# Substitutions in a minibinder against a NifX-family protein

The target was a predicted Fe-Mo cluster-binding protein of the NifX family from Eubacteriales.

Target sequence: MDDGFKIAVASSDGVVINKHFGKSRVFRIYSVDEDERVHFEEVRHVTPVCEGGEHDEDRLDQNLQELSDCRYLLVARIGSEAYLRAEHYGIESYELPGLIDESIDRLIKFIKIQNLFTKKG

Starting binder sequence: SLRAKRAMFLRMYNDFANLMKPIAARFGEVSRKERKEILKIALIILEMIEGRIDHLSESKQRAMRARVEQLKRLIEDPTVENMRDFVDDLERFN

Backbone model:
């Protein structure tokens, strides 16, 4: 049931997914339509979550709220507390470092497999 | 924290096992090429889970690494029987 969704990507250069969620200053936002076409939408700027992990829960929540219109979050790494908190915002996180285009394609294939086999066929 | 690490691992592991079960039930309905493609995507997810096992006992870490190696072998010989064995072994982990 893919009626369009957004992907937030932790990338410092717009080419590769290379950032830890908590160290990211920018997120690149992509949309995927019902025909599985991918469009770059915008860059969003945030203040990174404090070094030392989850000591700044307000900033973690602020950054996740900034991304709460996204269904998926692609990062190089994400801490366990951030991962679990993101799920409360409806955000599914995946550690898929590498070329943005290739990682988004892998995510789309995974979503298709989930839809094909977990829906009544 | 250790509690968060355990919670994240359990969430990822259970979601993976719950996805593999219906796939195994219908594995015979897809071609060998499709089976390999499905399993290669599954391996990406299972390797993410394997990267987060340092909080588990040594015996559970060995079991996780064995599941990853089992999936690699399954990709090379993706029979319905081998897929069923893989899912059974996943469910017995806990």
């Amino acid at each position: 049931m893919d009626d369009g969704f957004k992907i937030a990507v932790a990338s410092s250069d717009g080419v590769v997914i290379n950032k830890h969620f908590g160290k990211s200053r920018v997120f690149r936002i992509y949309s995927v339509d019902e025909d599985e076409r991918v469009h770059f939408e915008e860059v969003r700027h945030v203040t990174p979550v404090c070094e030392g992990g989850e000591h700044d829960e307000d900033r973690l929540d602020q950054n996740l709220q900034e991304l709460s219109d996204c269904r998926y979050l692609l990062v190089a790494r994400i801490g366990s507390e951030a991962y679990l908190r993101a799920e409360h915002y409806g955000i599914e996180s995946y550690e898929l470092p590498g070329l943005i285009d290739e990682s988004i394609d892998r995510l789309i294939k995974f979503i298709k497999i989930q839809n094909l086999f977990t829906k009544k066929g | 924290s250790l509690r968060a690490k355990r919670a994240m691992f359990l969430r990822m592991y259970n979601d993976f096992a719950n996805l593999m079960k219906p796939i195994a039930a219908r594995f015979g309905e897809v071609s060998r090429k499709e089976r390999k493609e499905i399993l290669k995507i599954a391996l990406i997810i299972l390797e993410m889970i394997e990267g987060r096992i340092d909080h588990l006992s040594e015996s559970k870490q060995r079991a996780m690494r064995a599941r990853v190696e089992q999936l690699k072998r399954l990709i090379e010989d993706p029979t319905v029987e081998n897929m069923r064995d893989f899912v059974d072994d996943l469910e017995r982990f806990n």

All structures and outcomes here were computed, and remain plausible predictions that no measurement has confirmed.

## Round 1: Ile23Tyr

Ile23, on the binder's first helix, rested against target Phe117 and was replaced by tyrosine. The variant came out behind the starting design in the prediction and was dropped. Tyr23 still met Phe117, but binder Met48 lost contact with target Tyr94, so the differently shaped side chain may have shifted the binder's seating.

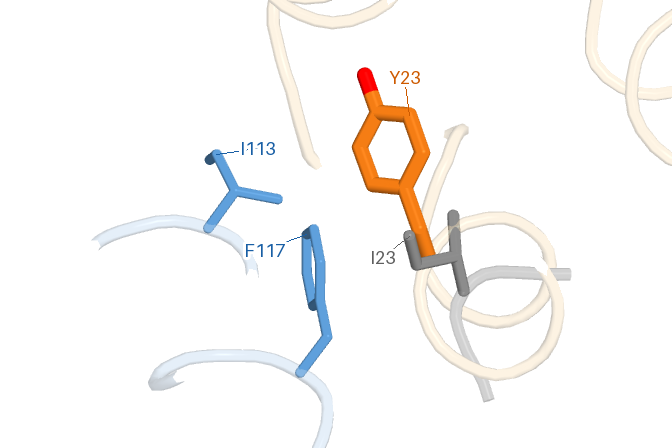
Ile23Tyr beside target Ile113 and Phe117, with the old side chain gray, the new one orange and target residues blue. Only one of the repeated predictions is pictured each time, with dashes for its possible hydrogen bonds; a bond that most other predictions lack is treated as absent in the text.

## Round 2: Arg52Ile

Binder loop residue Arg52 formed a salt bridge with target Glu95, hydrogen-bonded to the backbone of target Ile78 and lay near the target's like-charged Arg77. Changing it to isoleucine had a strongly negative predicted effect, and the starting design remained the current lead. The variant could not be placed reliably on the target, perhaps because those polar bonds had anchored the loop.

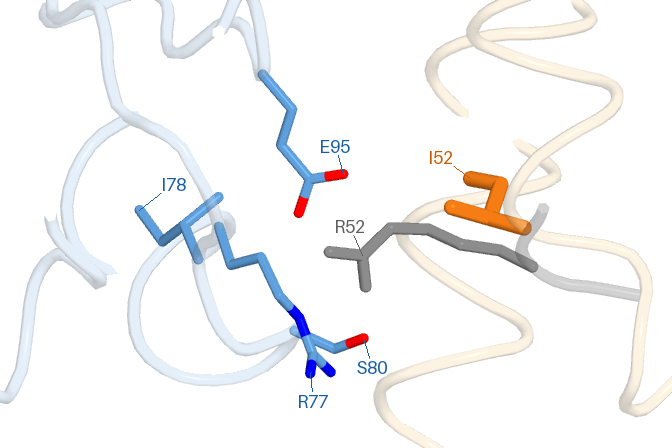
Arg52Ile with target Arg77, Ile78, Ser80 and Glu95.

## Round 3: Met8Leu

Leucine replaced Met8, which reached from the binder's first helix to target Ser80 and Tyr83. The result was expected to be a weaker binder and was not kept. Leu8 held both contacts and added target Leu84, which binder Ala7 no longer touched. Flexible methionine may fit this patch better than a branched side chain.

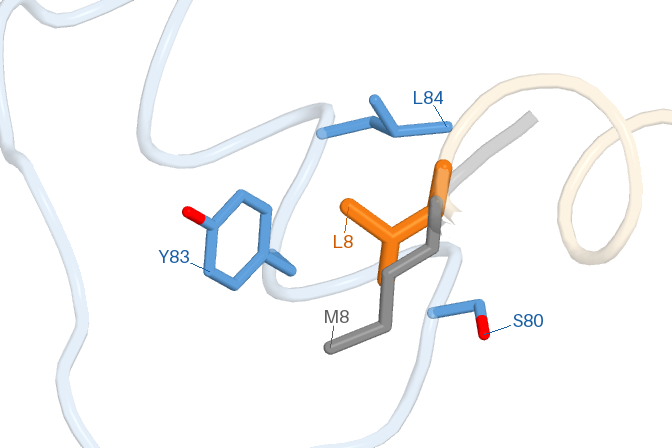
Met8Leu with target Ser80, Tyr83 and Leu84.

## Round 4: Arg52Leu

Binder Arg52, the partner of target Glu95 and Ile78, was next changed to leucine. This design fell far behind the current lead in the prediction and was discarded. No dependable binding arrangement emerged. Like isoleucine, leucine has no side-chain hydrogen-bonding group, which suggests that this site needs a polar residue.

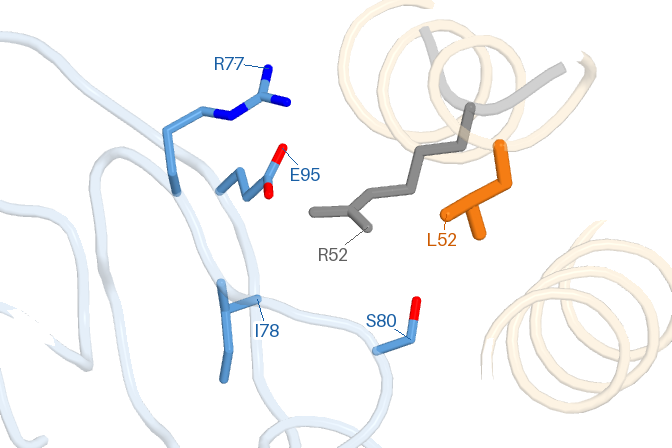
Arg52Leu with target Arg77, Ile78, Ser80 and Glu95.

## Round 5: Ile45Pro

Ile45, on the binder's second helix, touched target Tyr94 and Phe110 and was replaced by proline. The predicted effect was positive, and the variant became the current lead. Pro45 retained only Phe110, but binder Met12 and Met48 now reached target Tyr83, and binder Ile44 reached target Leu96. Proline often bends a helix, and such an adjustment may have brought the surrounding surfaces closer together.

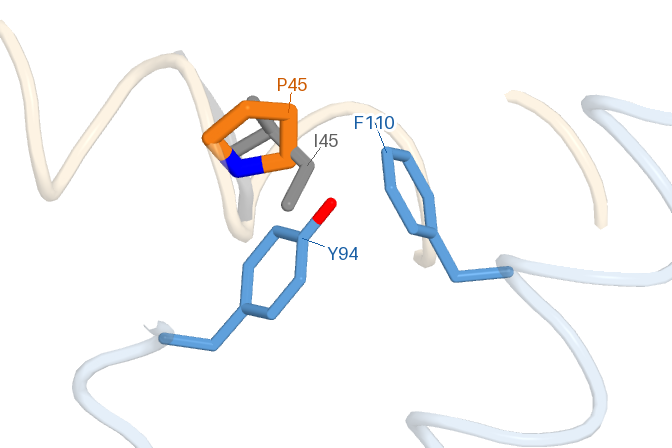
Ile45Pro with target Tyr94 and Phe110.

## Round 6: Ala7Glu

Glutamate was substituted for Ala7, a first-helix binder residue lying against target Leu84. The variant came out about level in the prediction, so alanine stayed. Glu7 also touched Leu84 and formed no salt bridge, so its charge apparently added little.

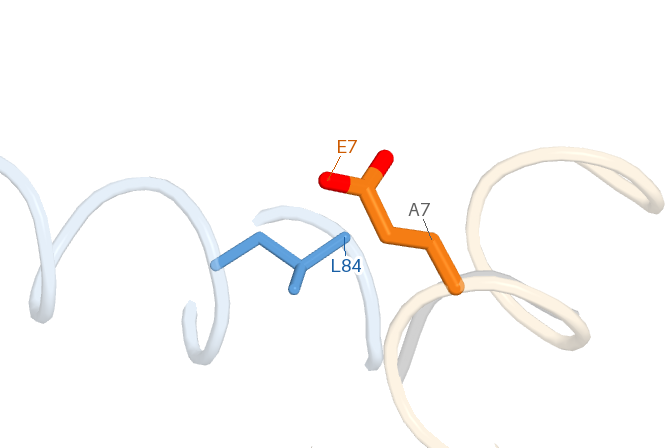
Ala7Glu with target Leu84.

## Round 7: Lys5Leu

Lys5, on the binder's first helix, only grazed target Ser80 and was changed to leucine. The predicted effect was negative, and lysine was retained. Leu5 was equally peripheral, while binder Ala7 lost target Leu84 and binder Gly51 lost a backbone hydrogen bond to target Arg77. The contacts at position 5 do not explain these losses.

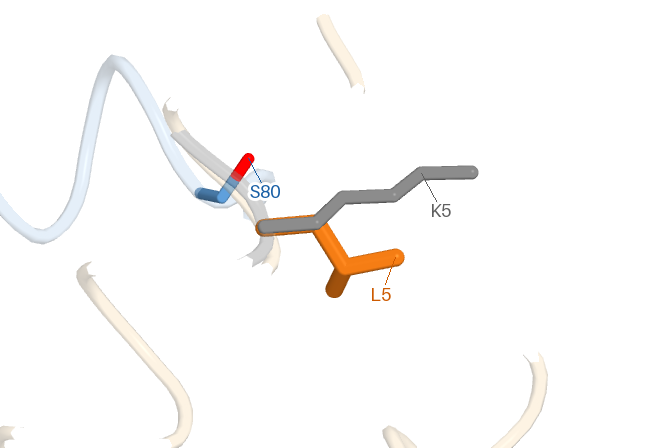
Lys5Leu with target Ser80.

## Round 8: Arg52Ile

Isoleucine again replaced binder Arg52, still bonded to target Glu95 and Ile78, this time in the design carrying Pro45. Expected to be a much weaker binder, the variant was set aside. Ile52 made no lasting contact with the target, and the bond from binder Gly51 to target Arg77 disappeared. A new salt bridge between binder Glu37 and target Lys109 apparently could not offset the lost polar anchoring.

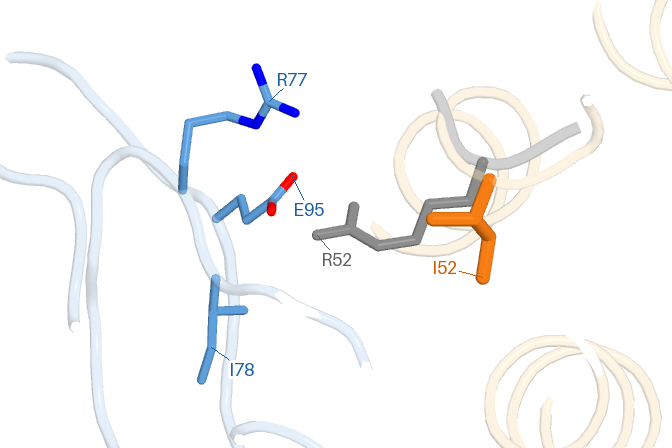
Arg52Ile with target Arg77, Ile78 and Glu95.

## Round 9: Ala4Tyr and Leu19Ser

Two substitutions were made in the binder's first helix. Ala4, against target Ser80 and Glu81, became tyrosine, and Leu19, against target Phe110 and Gln114, became serine. The pair came out far behind in the prediction, and neither was kept. Tyr4 preserved alanine's contacts, Ser19 had no stable partner, and binder Gly51 again lost its bond to target Arg77. Removing hydrophobic cover from Phe110 is a plausible cause, although neither substitution was tested alone.

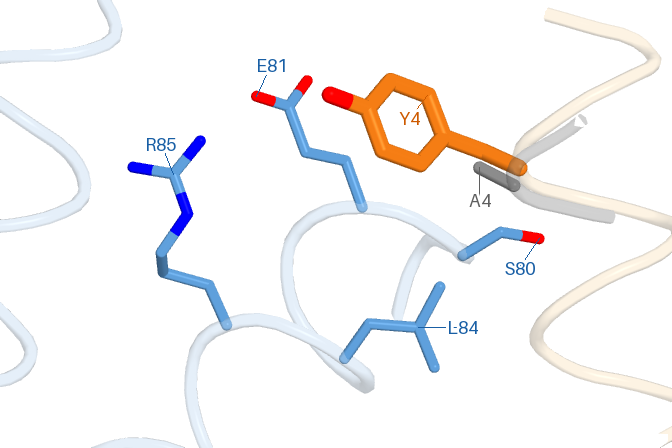
Ala4Tyr with target Ser80, Glu81, Leu84 and Arg85.

## Round 10: Ile23Leu and Arg26Glu

Binder Ile23 and Arg26 both leaned on target Phe117 from the first helix, and Arg26 also hydrogen-bonded to the backbone of target Leu116. Changing them to leucine and glutamate, respectively, had a strongly negative predicted effect, leaving the current lead in place. Both still touched Phe117, but Glu26 traded the backbone bond for contact and a salt bridge with target Lys120. Either the lost hydrogen-bond donor or the altered shape at position 23 could be responsible.

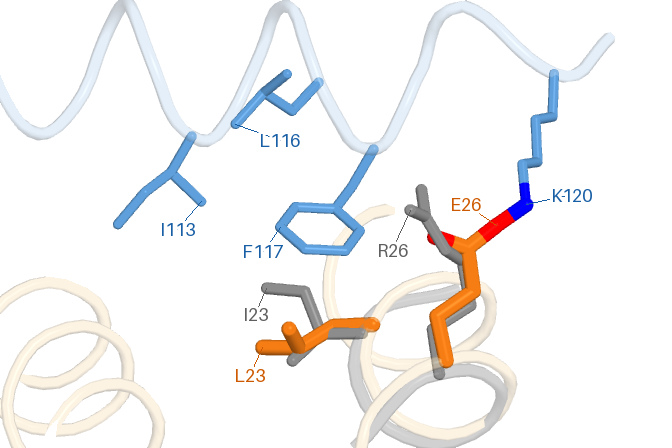
Arg26Glu and Ile23Leu with target Ile113, Leu116, Phe117 and Lys120.

## Round 11: Ala4Arg

Binder Ala4, adjoining target Ser80 and Glu81, was replaced by arginine. The prediction put this variant far behind, and it was dropped. Arg4 formed salt bridges with target Glu57 and Glu81 and touched Leu84, but it left Ser80, and binder Gly51 lost its bond to target Arg77. Accommodating the long, charged side chain may have displaced the binder at a cost greater than the bridges repaid.

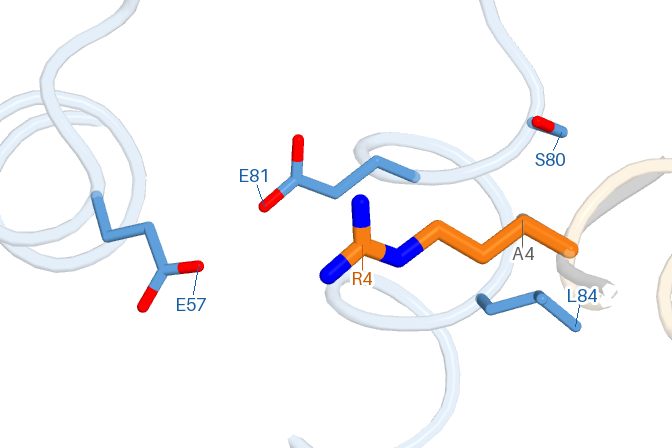
Ala4Arg with target Glu57, Ser80, Glu81 and Leu84.

## Round 12: Asp15Lys and Val30Leu

Asp15, on the binder's first helix, sat near the similarly negative target Glu87 and became lysine. Binder loop residue Val30, which had no consistent target contact, became leucine. The resulting design was expected to be a stronger binder and took over as the current lead. Lys15 formed a salt bridge with Glu87, and Leu30 reached target Phe117. Relief of charge repulsion and added hydrophobic contact may both have helped, but their contributions were not separated.

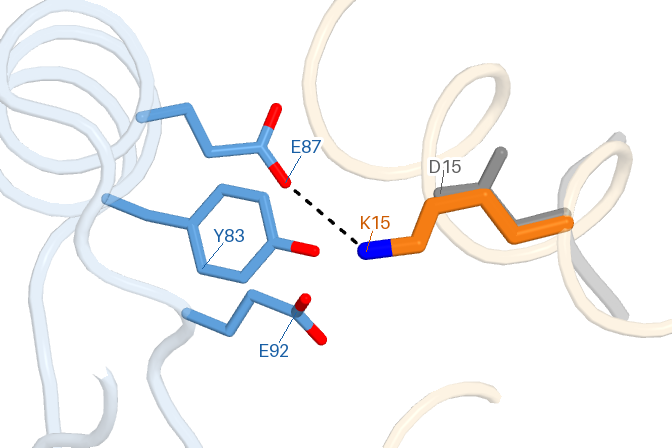
Asp15Lys with target Tyr83, Glu87 and Glu92.

## Round 13: Ala4Leu

Leucine replaced binder Ala4, which touched target Ser80 in the current lead. The predicted effect was roughly neutral, and alanine remained. Leu4 contacted target Glu81 instead, while binder Ala7 lost target Leu84. The position seemed to tolerate moderate, uncharged bulk without profiting from it.

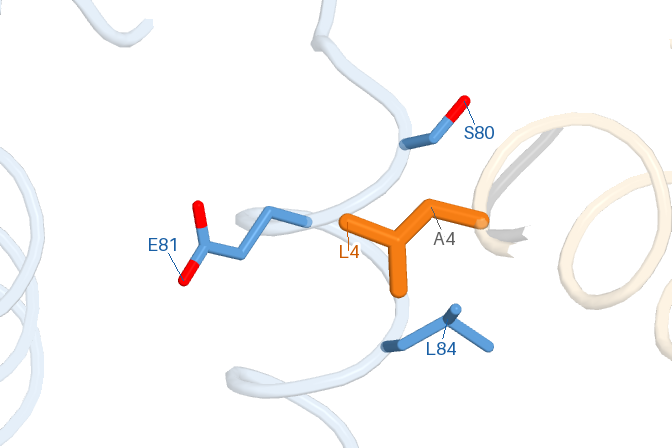
Ala4Leu with target Ser80, Glu81 and Leu84.

## Round 14: Ile23Leu

Binder Ile23, against target Phe117, was now changed to leucine alone. The variant came out far behind in the prediction and was not adopted. Leu23 still met Phe117, but binder Ile38 lost that ring and binder Arg26 lost its bond to target Leu116. Binder Lys15 switched from target Glu87 to Glu92, and binder Leu19 gained target Ile113. Isoleucine's particular branching probably helps its neighbors settle around the end of this target helix.

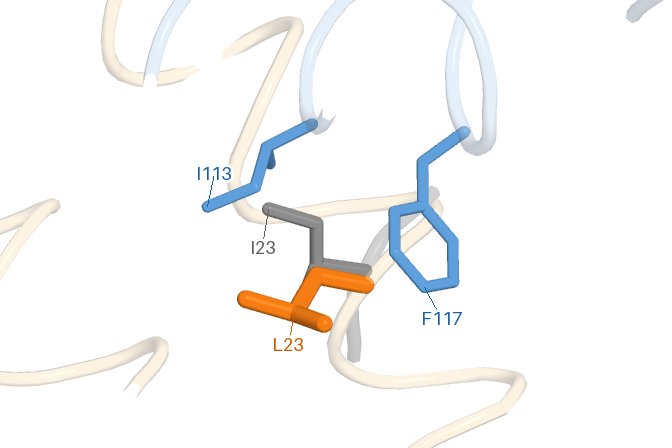
Ile23Leu with target Ile113 and Phe117.

## Round 15: Ile23Leu and Met48Leu

Leucine replaced both binder Ile23, beside target Phe117, and binder Met48, which spanned target Tyr83, Tyr94 and Glu95 from the second helix. A much weaker binder was predicted, and the current lead stood. Leu23 kept Phe117, whereas Leu48 only brushed target Glu95 and Leu96. Binder Ile44 lost Leu96, and binder Leu19 gained target Ile113. Leucine seemed to lack methionine's reach, but Ile23Leu alone had already fared very poorly, so the cost of Met48Leu is uncertain.

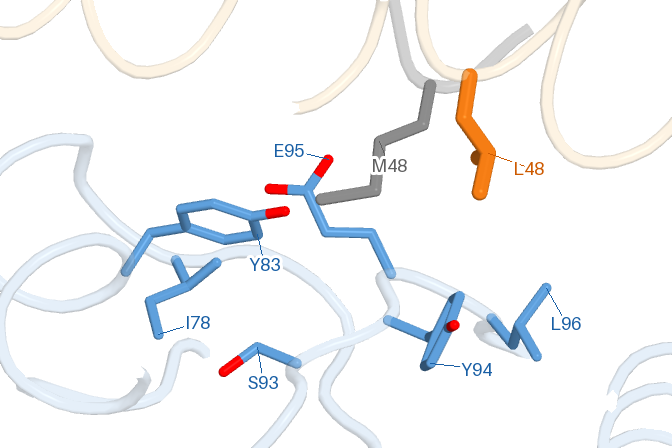
Met48Leu with target Ile78, Tyr83, Ser93, Tyr94, Glu95 and Leu96.

## Round 16: Arg52His

Histidine replaced binder Arg52, which bonded to target Glu95 and the Ile78 backbone while pressing against the positive target Arg77. The variant came out ahead in the prediction and became the current lead. His52 lay against Arg77 and Glu95 and hydrogen-bonded to Glu95, without the Ile78 bond. Being mostly neutral, histidine probably eased repulsion from Arg77 while providing the polar link that isoleucine and leucine could not.

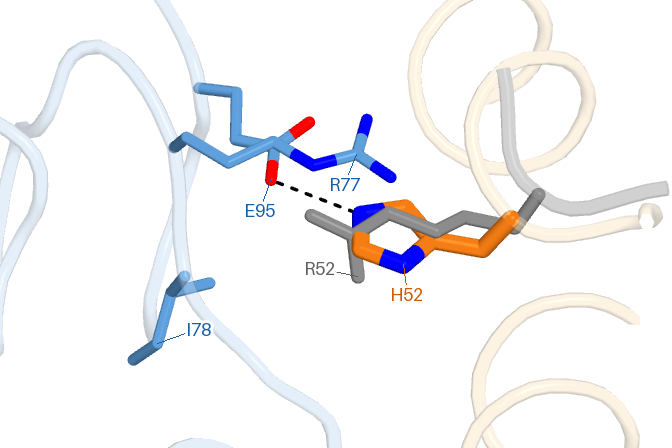
Arg52His with target Arg77, Ile78 and Glu95.

## The design with Asp15Lys, Val30Leu, Ile45Pro and Arg52His

The best design carried these four substitutions. It came out far ahead of the starting design in the prediction, and its interface was modelled with confidence.

Final binder sequence: SLRAKRAMFLRMYNKFANLMKPIAARFGELSRKERKEILKIALIPLEMIEGHIDHLSESKQRAMRARVEQLKRLIEDPTVENMRDFVDDLERFN

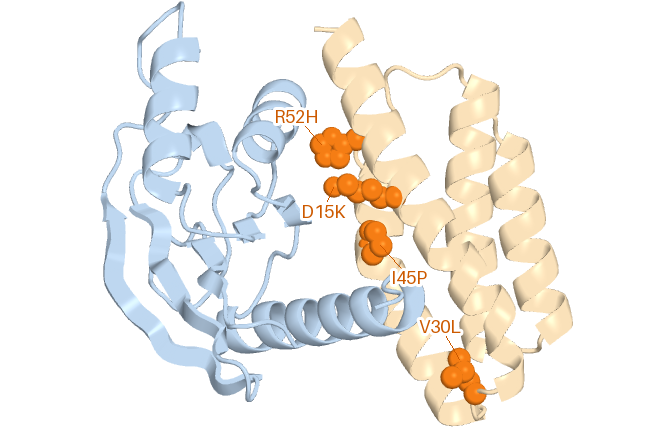
The final complex, with the target pale blue, the binder pale orange and side chains differing from the start as orange spheres.

The predictions favor a binder that covers the target helix bearing Phe110, Ile113 and Phe117 with nonpolar side chains, here Leu19, Pro22, Ile23, Leu30, Ile38, Ile41 and Pro45. Shape appears to matter: isoleucine was preferred at position 23 and proline at 45. Binder Arg26 adds a hydrogen bond to the backbone of target Leu116. Target Tyr83 is met by flexible methionines at binder positions 8, 12 and 48, and target Glu87 by positive charges at 11 and 15, while alanine suffices at 4 and 7. Beside target Arg77 and Glu95, position 52 is best served by a largely neutral hydrogen-bonding residue.

The predictions disfavor isoleucine or leucine at binder position 52, leucine or tyrosine at 23, leucine at 5 or 8, and arginine at 4 despite its added salt bridges. Ala4Tyr, Leu19Ser, Arg26Glu and Met48Leu appeared only in unfavorable pairs, so the case against each is less certain.